This site asks a binder to handle two kinds of chemistry at close quarters. Leucine and aromatic side chains form a greasy helical surface, while aspartates and glutamates lie along its borders. Covering the first sheds water profitably, but covering the second is costly unless the carboxylates find polar partners.

The target is the ribonuclease toxin immunity protein CdiI from Clostridium, possibly a single domain of it, and the binder is a nanobody. All structures and binding outcomes here are computed predictions, not measurements. Numbering runs sequentially along each chain, with no antibody scheme applied.

Target: MYQNQEFIDMMEKNYLDKGQVINVLNIYVYGSKFLQHLDKFINKEGEREQFYGVVYSEDFEKDDDGYFGENKILFYAGDYDDIIDYEDLYLYLYFTCEFYIEKHEDEKEIVQEKLLLIEEAYGIE

Starting nanobody: QVQLQESGGGLVQAGGSLRLSCAASGSGFMIILTGWYRQAPGKQRELLASIRFPSRINYADSVKDRFTISRDNAKNTVYLQINSLKPEDTAVYYCNSVLRDSSGLRYDYWGQGTQVTVSS

Predicted structure:
């Protein structure tokens, strides 16, 4: 996929290499609903599309076969997935927001505000 | 293979200032959290300031008016500016950093310390 290689390169340069996390966030950052996606992250709400999405482990009971660990988030694209913890989620979202701001400078303040709310929601100490 | 190196300590007159540095050697990691600590003879090591990526800062009440923590990501270095120094600030100053590699594994490192001595 030659489109969005700039985003992929930026993530790898920052030692972030979970492919399915990058693939989903790449779709979000170039889409028209980026701020709405940030709001879903603030609220710990998953988004499941047919071929890609975000799933929270906490949406399952601990004894459910679907549960995949405490405070974990699953990103899927196609038949592949990656699971990350809350600290890594914040890092991926931080760099995604910075990337978005460079291309949408007029939205810098609202994006930074939402990123602060994400930091608070996930208890990043 | 990673080492933290403190520098910038020394002898200074009361009321003076120093800038301490905590530099991480190597590559292939991100510095997630750095804390500056000090330990005076006969006392317990105390946390003075911390900075969590990208810029979340906390200070101990005893130093929040005089000390400033900052980071330079390009140099993998965290700084502690210590102003209005008093003789009771005399101590060995240490940095502690949590580093994250590309796989998401996290490692905790301590520096060897740098002496700050404040003369009256």

Each design edits the incumbent, the best design so far, and is compared with it.

## Design 1: positions 53 and 106

F53->M/R106->N is predicted to bind far worse, and no reliable bound structure emerges. In the incumbent, CDR2's F53 rests on target L91, Y94 and F95, while CDR3's R106 forms salt bridges with target D85, E87 and D88. The edits remove an aromatic ring and a positive charge together, so either could be responsible.

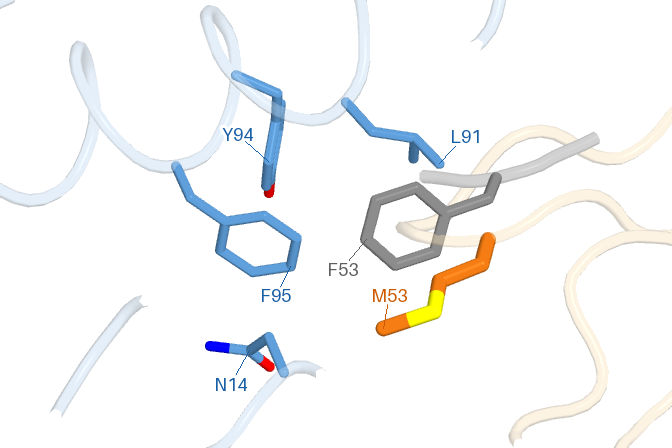
F53->M beside target N14, L91, Y94 and F95, with the old side chain gray, the new one orange and target residues blue. The close-ups each come from a single predicted structure, whose polar contacts are dashed; the text counts only contacts that most of the models share.

## Design 2: positions 29 and 102

F29->I/S102->W is computed to be highly unfavorable. Beforehand, F29 in CDR1 only grazes target Y15, and S102 in CDR3 lies against that same tyrosine. The variant cannot be placed with confidence. Tryptophan may be too bulky here, or isoleucine may reshape CDR1.

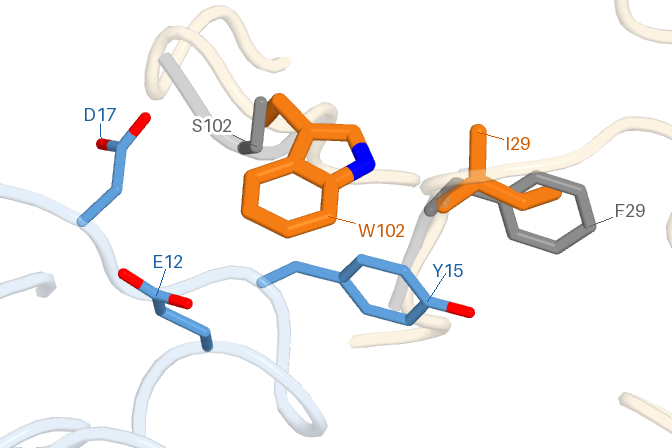
S102->W and F29->I with target E12, Y15 and D17.

## Design 3: positions 29, 54 and 56

With F29->M/P54->I/R56->N, the nanobody is predicted to bind much more weakly, and its position is uncertain. CDR2's P54 had been seated on target Y90 and Y94, whereas F29 merely brushed target Y15, and R56 target E119 and I124. Proline both stiffens a loop and fits aromatic faces well, making its loss a plausible but unisolated cause.

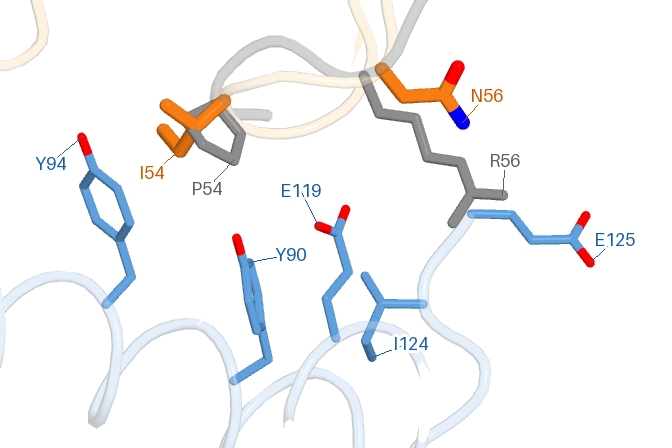
R56->N and P54->I near target Y90, Y94, E119, I124 and E125.

## Design 4: position 53

F53->L alone is predicted to be severely damaging, leaving no dependable binding mode. Leucine keeps the hydrophobicity but lacks the flat ring that spans target L91, Y94 and F95. Shape appears to matter here as well as greasiness.

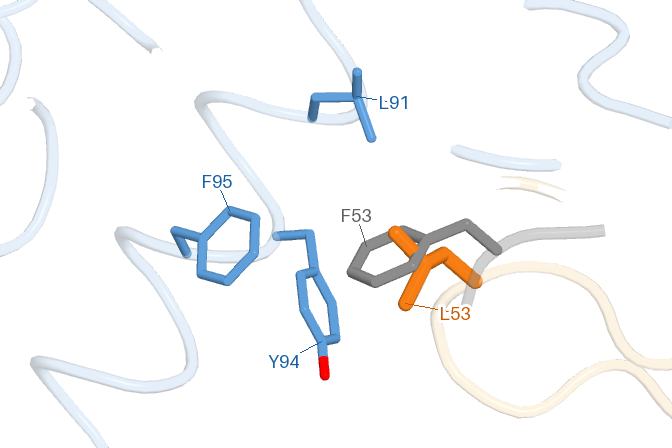
F53->L against target L91, Y94 and F95.

## Design 5: positions 28 to 30

G28->M/F29->I/M30->S is predicted to bind far worse. In the incumbent's CDR1, G28 and F29 skim target Y15, and M30 lies across target N14, L91 and F95. No trustworthy complex is obtained. Serine is probably too short and polar to replace methionine, though losing glycine's backbone freedom or F29's ring could also contribute.

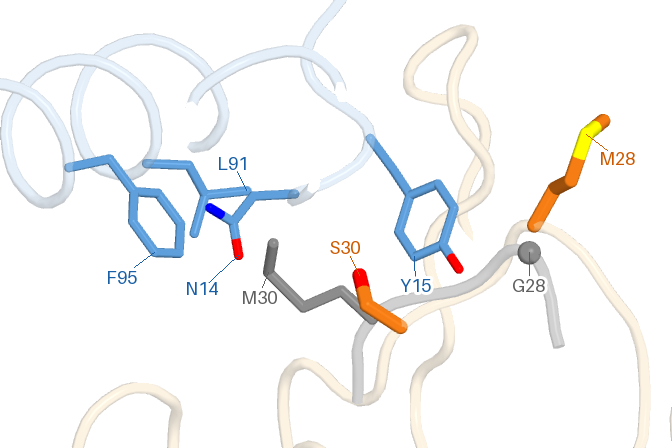
M30->S and G28->M with target N14, Y15, L91 and F95.

## Design 6: positions 53, 100 and 106

F53->Y/R100->H/R106->E is computed to be strongly unfavorable, without a credible docked arrangement. CDR3's R100 had hydrogen-bonded to the target Y15 backbone, paired with D88 and leaned on L91. Histidine is shorter and mostly neutral, while glutamate at 106 would face the target acids that arginine attracted. The tyrosine at 53 cannot be judged separately from these edits.

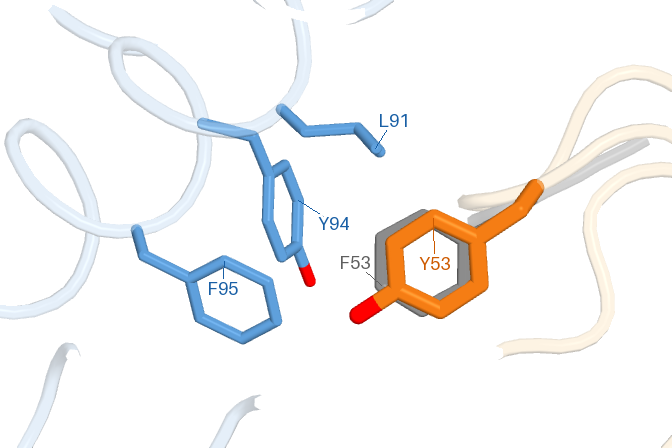
F53->Y, laid onto the earlier design's pose, with target L91, Y94 and F95.

## Design 7: position 55

S55->D is predicted to bind better and becomes the incumbent. Neither serine nor aspartate at this CDR2 position keeps a steady hold on the target, so direct contacts do not explain the gain. Aspartate might help organize the loop: in this new incumbent, neighboring R56 forms a salt bridge with target E119 and a hydrogen bond to the I124 backbone.

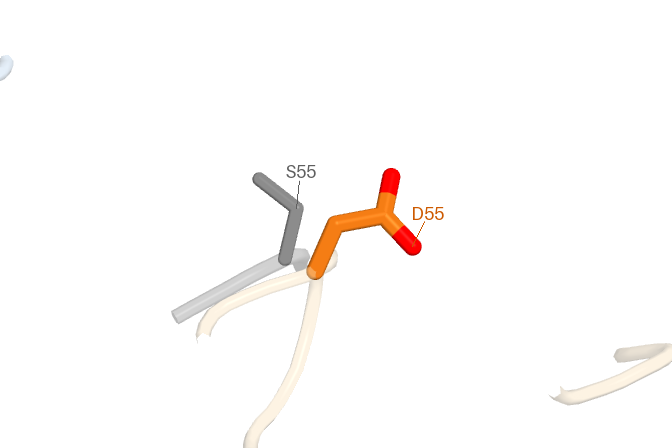
S55->D, with no target residue close enough to be drawn.

## Design 8: position 98

V98->R is predicted to be tolerated, with essentially no change, and is not kept. This CDR3 position makes no lasting target contact as either valine or arginine. Extra positive charge near an acidic surface does not seem sufficient by itself.

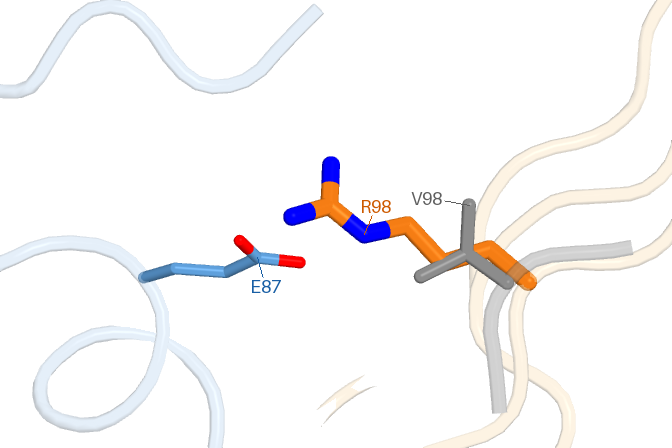
V98->R and target E87.

## Design 9: position 53

F53->M, now on its own, is predicted to bind more weakly. Methionine retains the contact with target F95 but gives up L91 and Y94, and the binder's R100 also slips off L91. A narrow, flexible chain apparently covers only part of the surface that the ring fills.

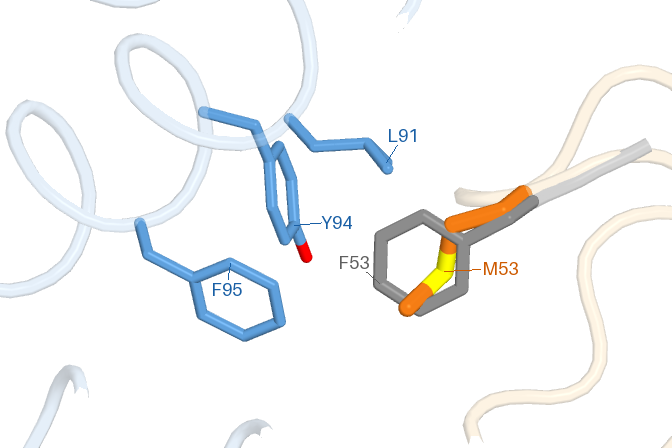
F53->M with target L91, Y94 and F95.

## Design 10: positions 56, 103 and 104

R56->I/S103->Y/G104->A is predicted to be very damaging, and the binding geometry is left unresolved. Isoleucine cannot reproduce R56's bonds to target E119 and the I124 backbone. In CDR3, S103 had been just within reach of target D17 and K18, and G104 of D88. Enlarging them may crowd the loop, but the individual costs are unknown.

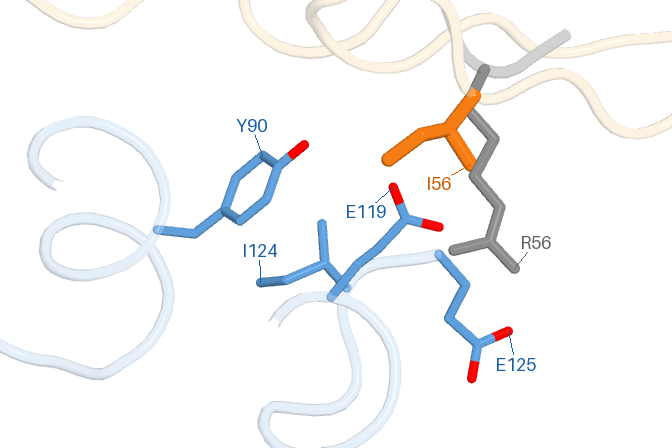
R56->I near target Y90, E119, I124 and E125.

## Design 11: position 53

For F53->W, the nanobody is predicted to bind much worse. Tryptophan still lies on target L91, Y94 and F95, so the contacts do not account for the drop. The larger ring may fit awkwardly. With the leucine and methionine results, this suggests a preference for phenylalanine's particular size and shape.

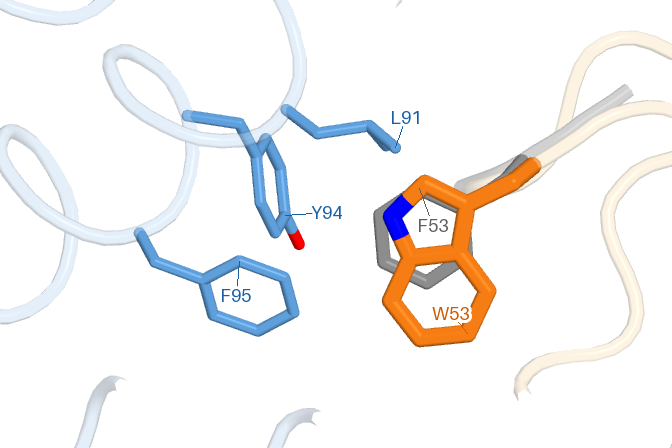
F53->W against target L91, Y94 and F95.

## Design 12: positions 32, 52 and 53

I32->A/R52->K/F53->R is computed to be highly unfavorable. Shortening CDR1's I32 removes its contact with target L91, and R53 only skims target N14, L91 and F95. The binder's M30 also loses N14 and F95, and R100 loses L91. K52 preserves arginine's packing and backbone hydrogen bond at target E125 and adds a salt bridge to E87. That new ion pair apparently cannot offset the lost hydrophobic packing.

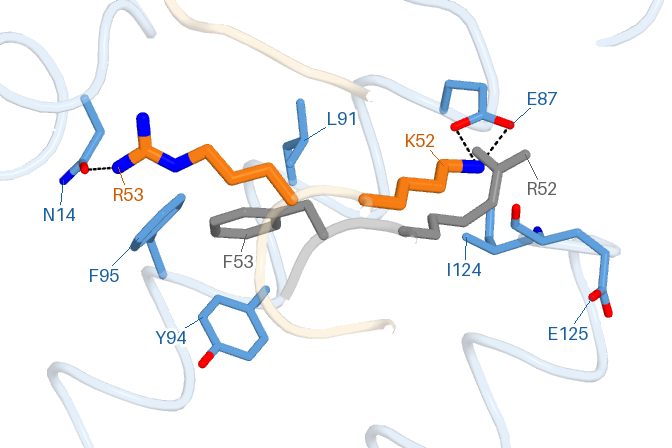
R52->K and F53->R among target N14, E87, L91, Y94, F95, I124 and E125.

## Design 13: positions 101 and 103

D101->F/S103->G is predicted to be advantageous, and both CDR3 edits carry forward. G103 makes a backbone hydrogen bond to target D17, which serine only brushed. F101 has no persistent target contact, whereas D101 grazed Y15. The gain comes despite binder M30 leaving target L91 and S102 leaving Y15. Glycine may let the loop approach more closely, and removing aspartate may ease repulsion from the acidic target, but the effects are not separated.

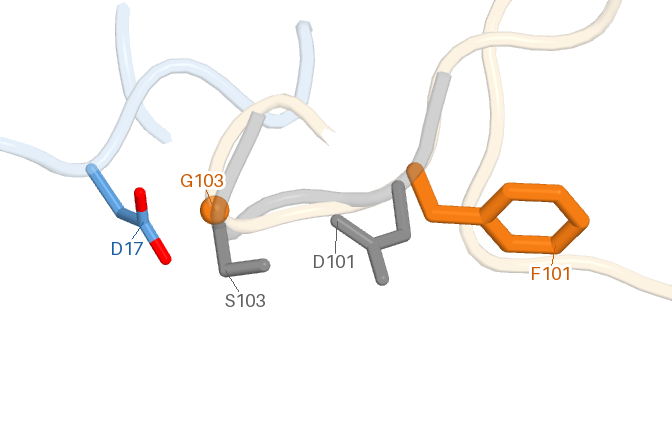
S103->G and D101->F with target D17.

## Design 14: position 28

G28->F is predicted to bind far more weakly. The incumbent's G28 makes a backbone hydrogen bond to target Y15, and phenylalanine trades this for packing on the same residue. Binder G103 also loses its bond to target D17, and R100 its contact with L91. The added bulk seems to displace CDR3 as well as disturb CDR1.

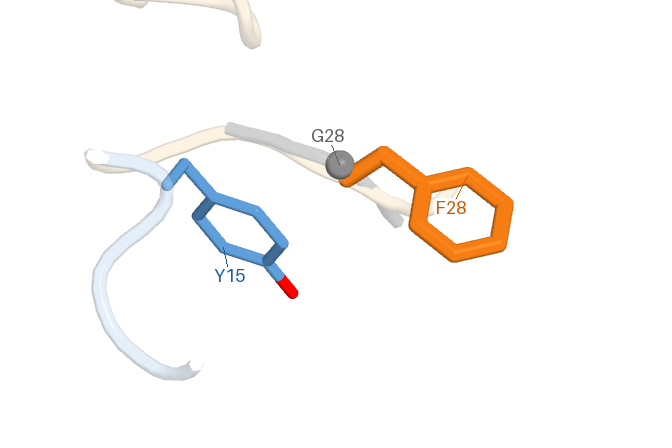
G28->F beside target Y15.

## Design 15: positions 32, 57 and 98

I32->L/I57->K/V98->R is predicted to bind more tightly, and all three edits enter the incumbent. L32 sits on target L91 as isoleucine did, and binder M30 regains its contact there. Position 57 in CDR2 has no steady target partner before or after, and R98 only just reaches target E87. Better CDR1 packing or greater positive charge could explain the gain. V98->R was neutral alone in an earlier background, and no single edit can be credited.

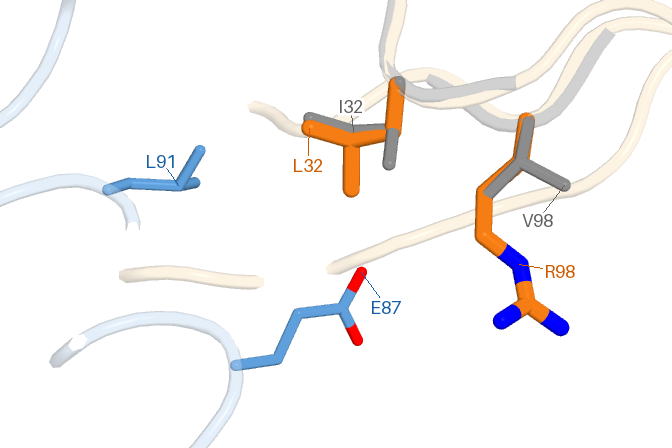
I32->L and V98->R with target E87 and L91.

## Design 16: position 30

M30->L is predicted to be tolerated, binding about as well as the incumbent, which stays. Methionine's packing on target N14, L91 and F95 gives way to glancing contacts with those residues and Y15. The contacts alone do not explain the unchanged outcome, but this position appears more forgiving of leucine than 53 is.

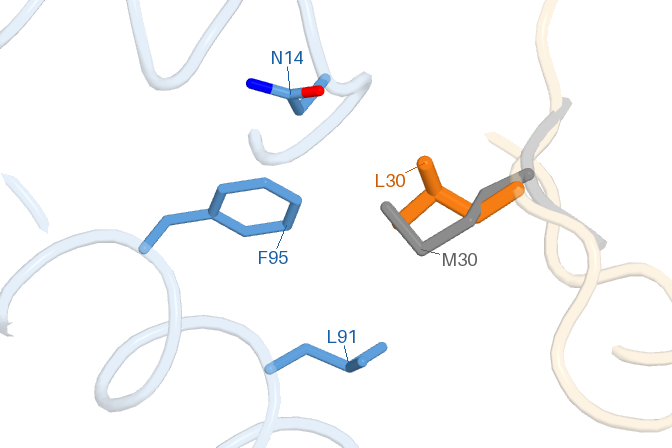
M30->L near target N14, L91 and F95.

## The resulting nanobody

Design 15 is the overall best, carrying I32->L/S55->D/I57->K/V98->R/D101->F/S103->G. It is predicted to bind far better than the start, with a confidently modelled interface.

Final nanobody: QVQLQESGGGLVQAGGSLRLSCAASGSGFMILLTGWYRQAPGKQRELLASIRFPDRKNYADSVKDRFTISRDNAKNTVYLQINSLKPEDTAVYYCNSRLRFSGGLRYDYWGQGTQVTVSS

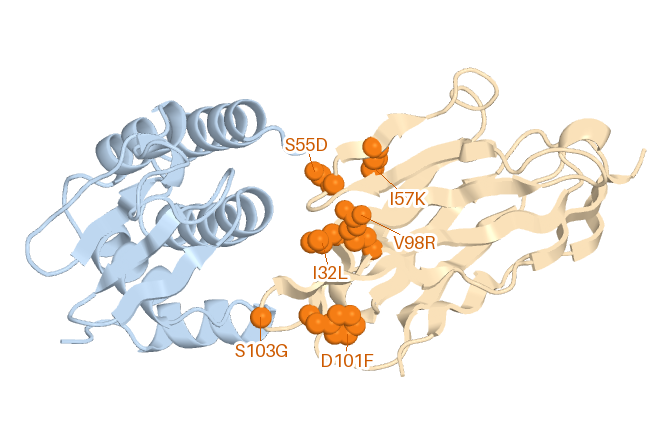
The whole final complex, with the target pale blue, the binder pale orange and side chains differing from the start as orange spheres.

## What this target wants

The predictions favor a closely fitted hydrophobic center over target L91, Y94 and F95. Binder F53 has the clearest support, since leucine, methionine and tryptophan each do worse. Around it sit P54 against target Y94, leucine or isoleucine at 32 against L91, and methionine or leucine at 30.

At the acidic borders, the favored design uses arginines: binder R100 and R106 engage the target's D85, E87 and D88 cluster, while R52 and R56 pair with E119, and R52 also bonds to the I124 and E125 backbone. These arginines were replaced only alongside other edits, so their individual importance is inferred. At the target's Y15 to D17 loop, binder G28 and G103 supply backbone hydrogen bonds.

The predictions argue against bulk at 28, reshaping the ring at 53, stripping positive charge from the borders and trading central packing for an extra salt bridge. They also favor aspartate at 55, a reminder that a position without a steady target contact can still matter.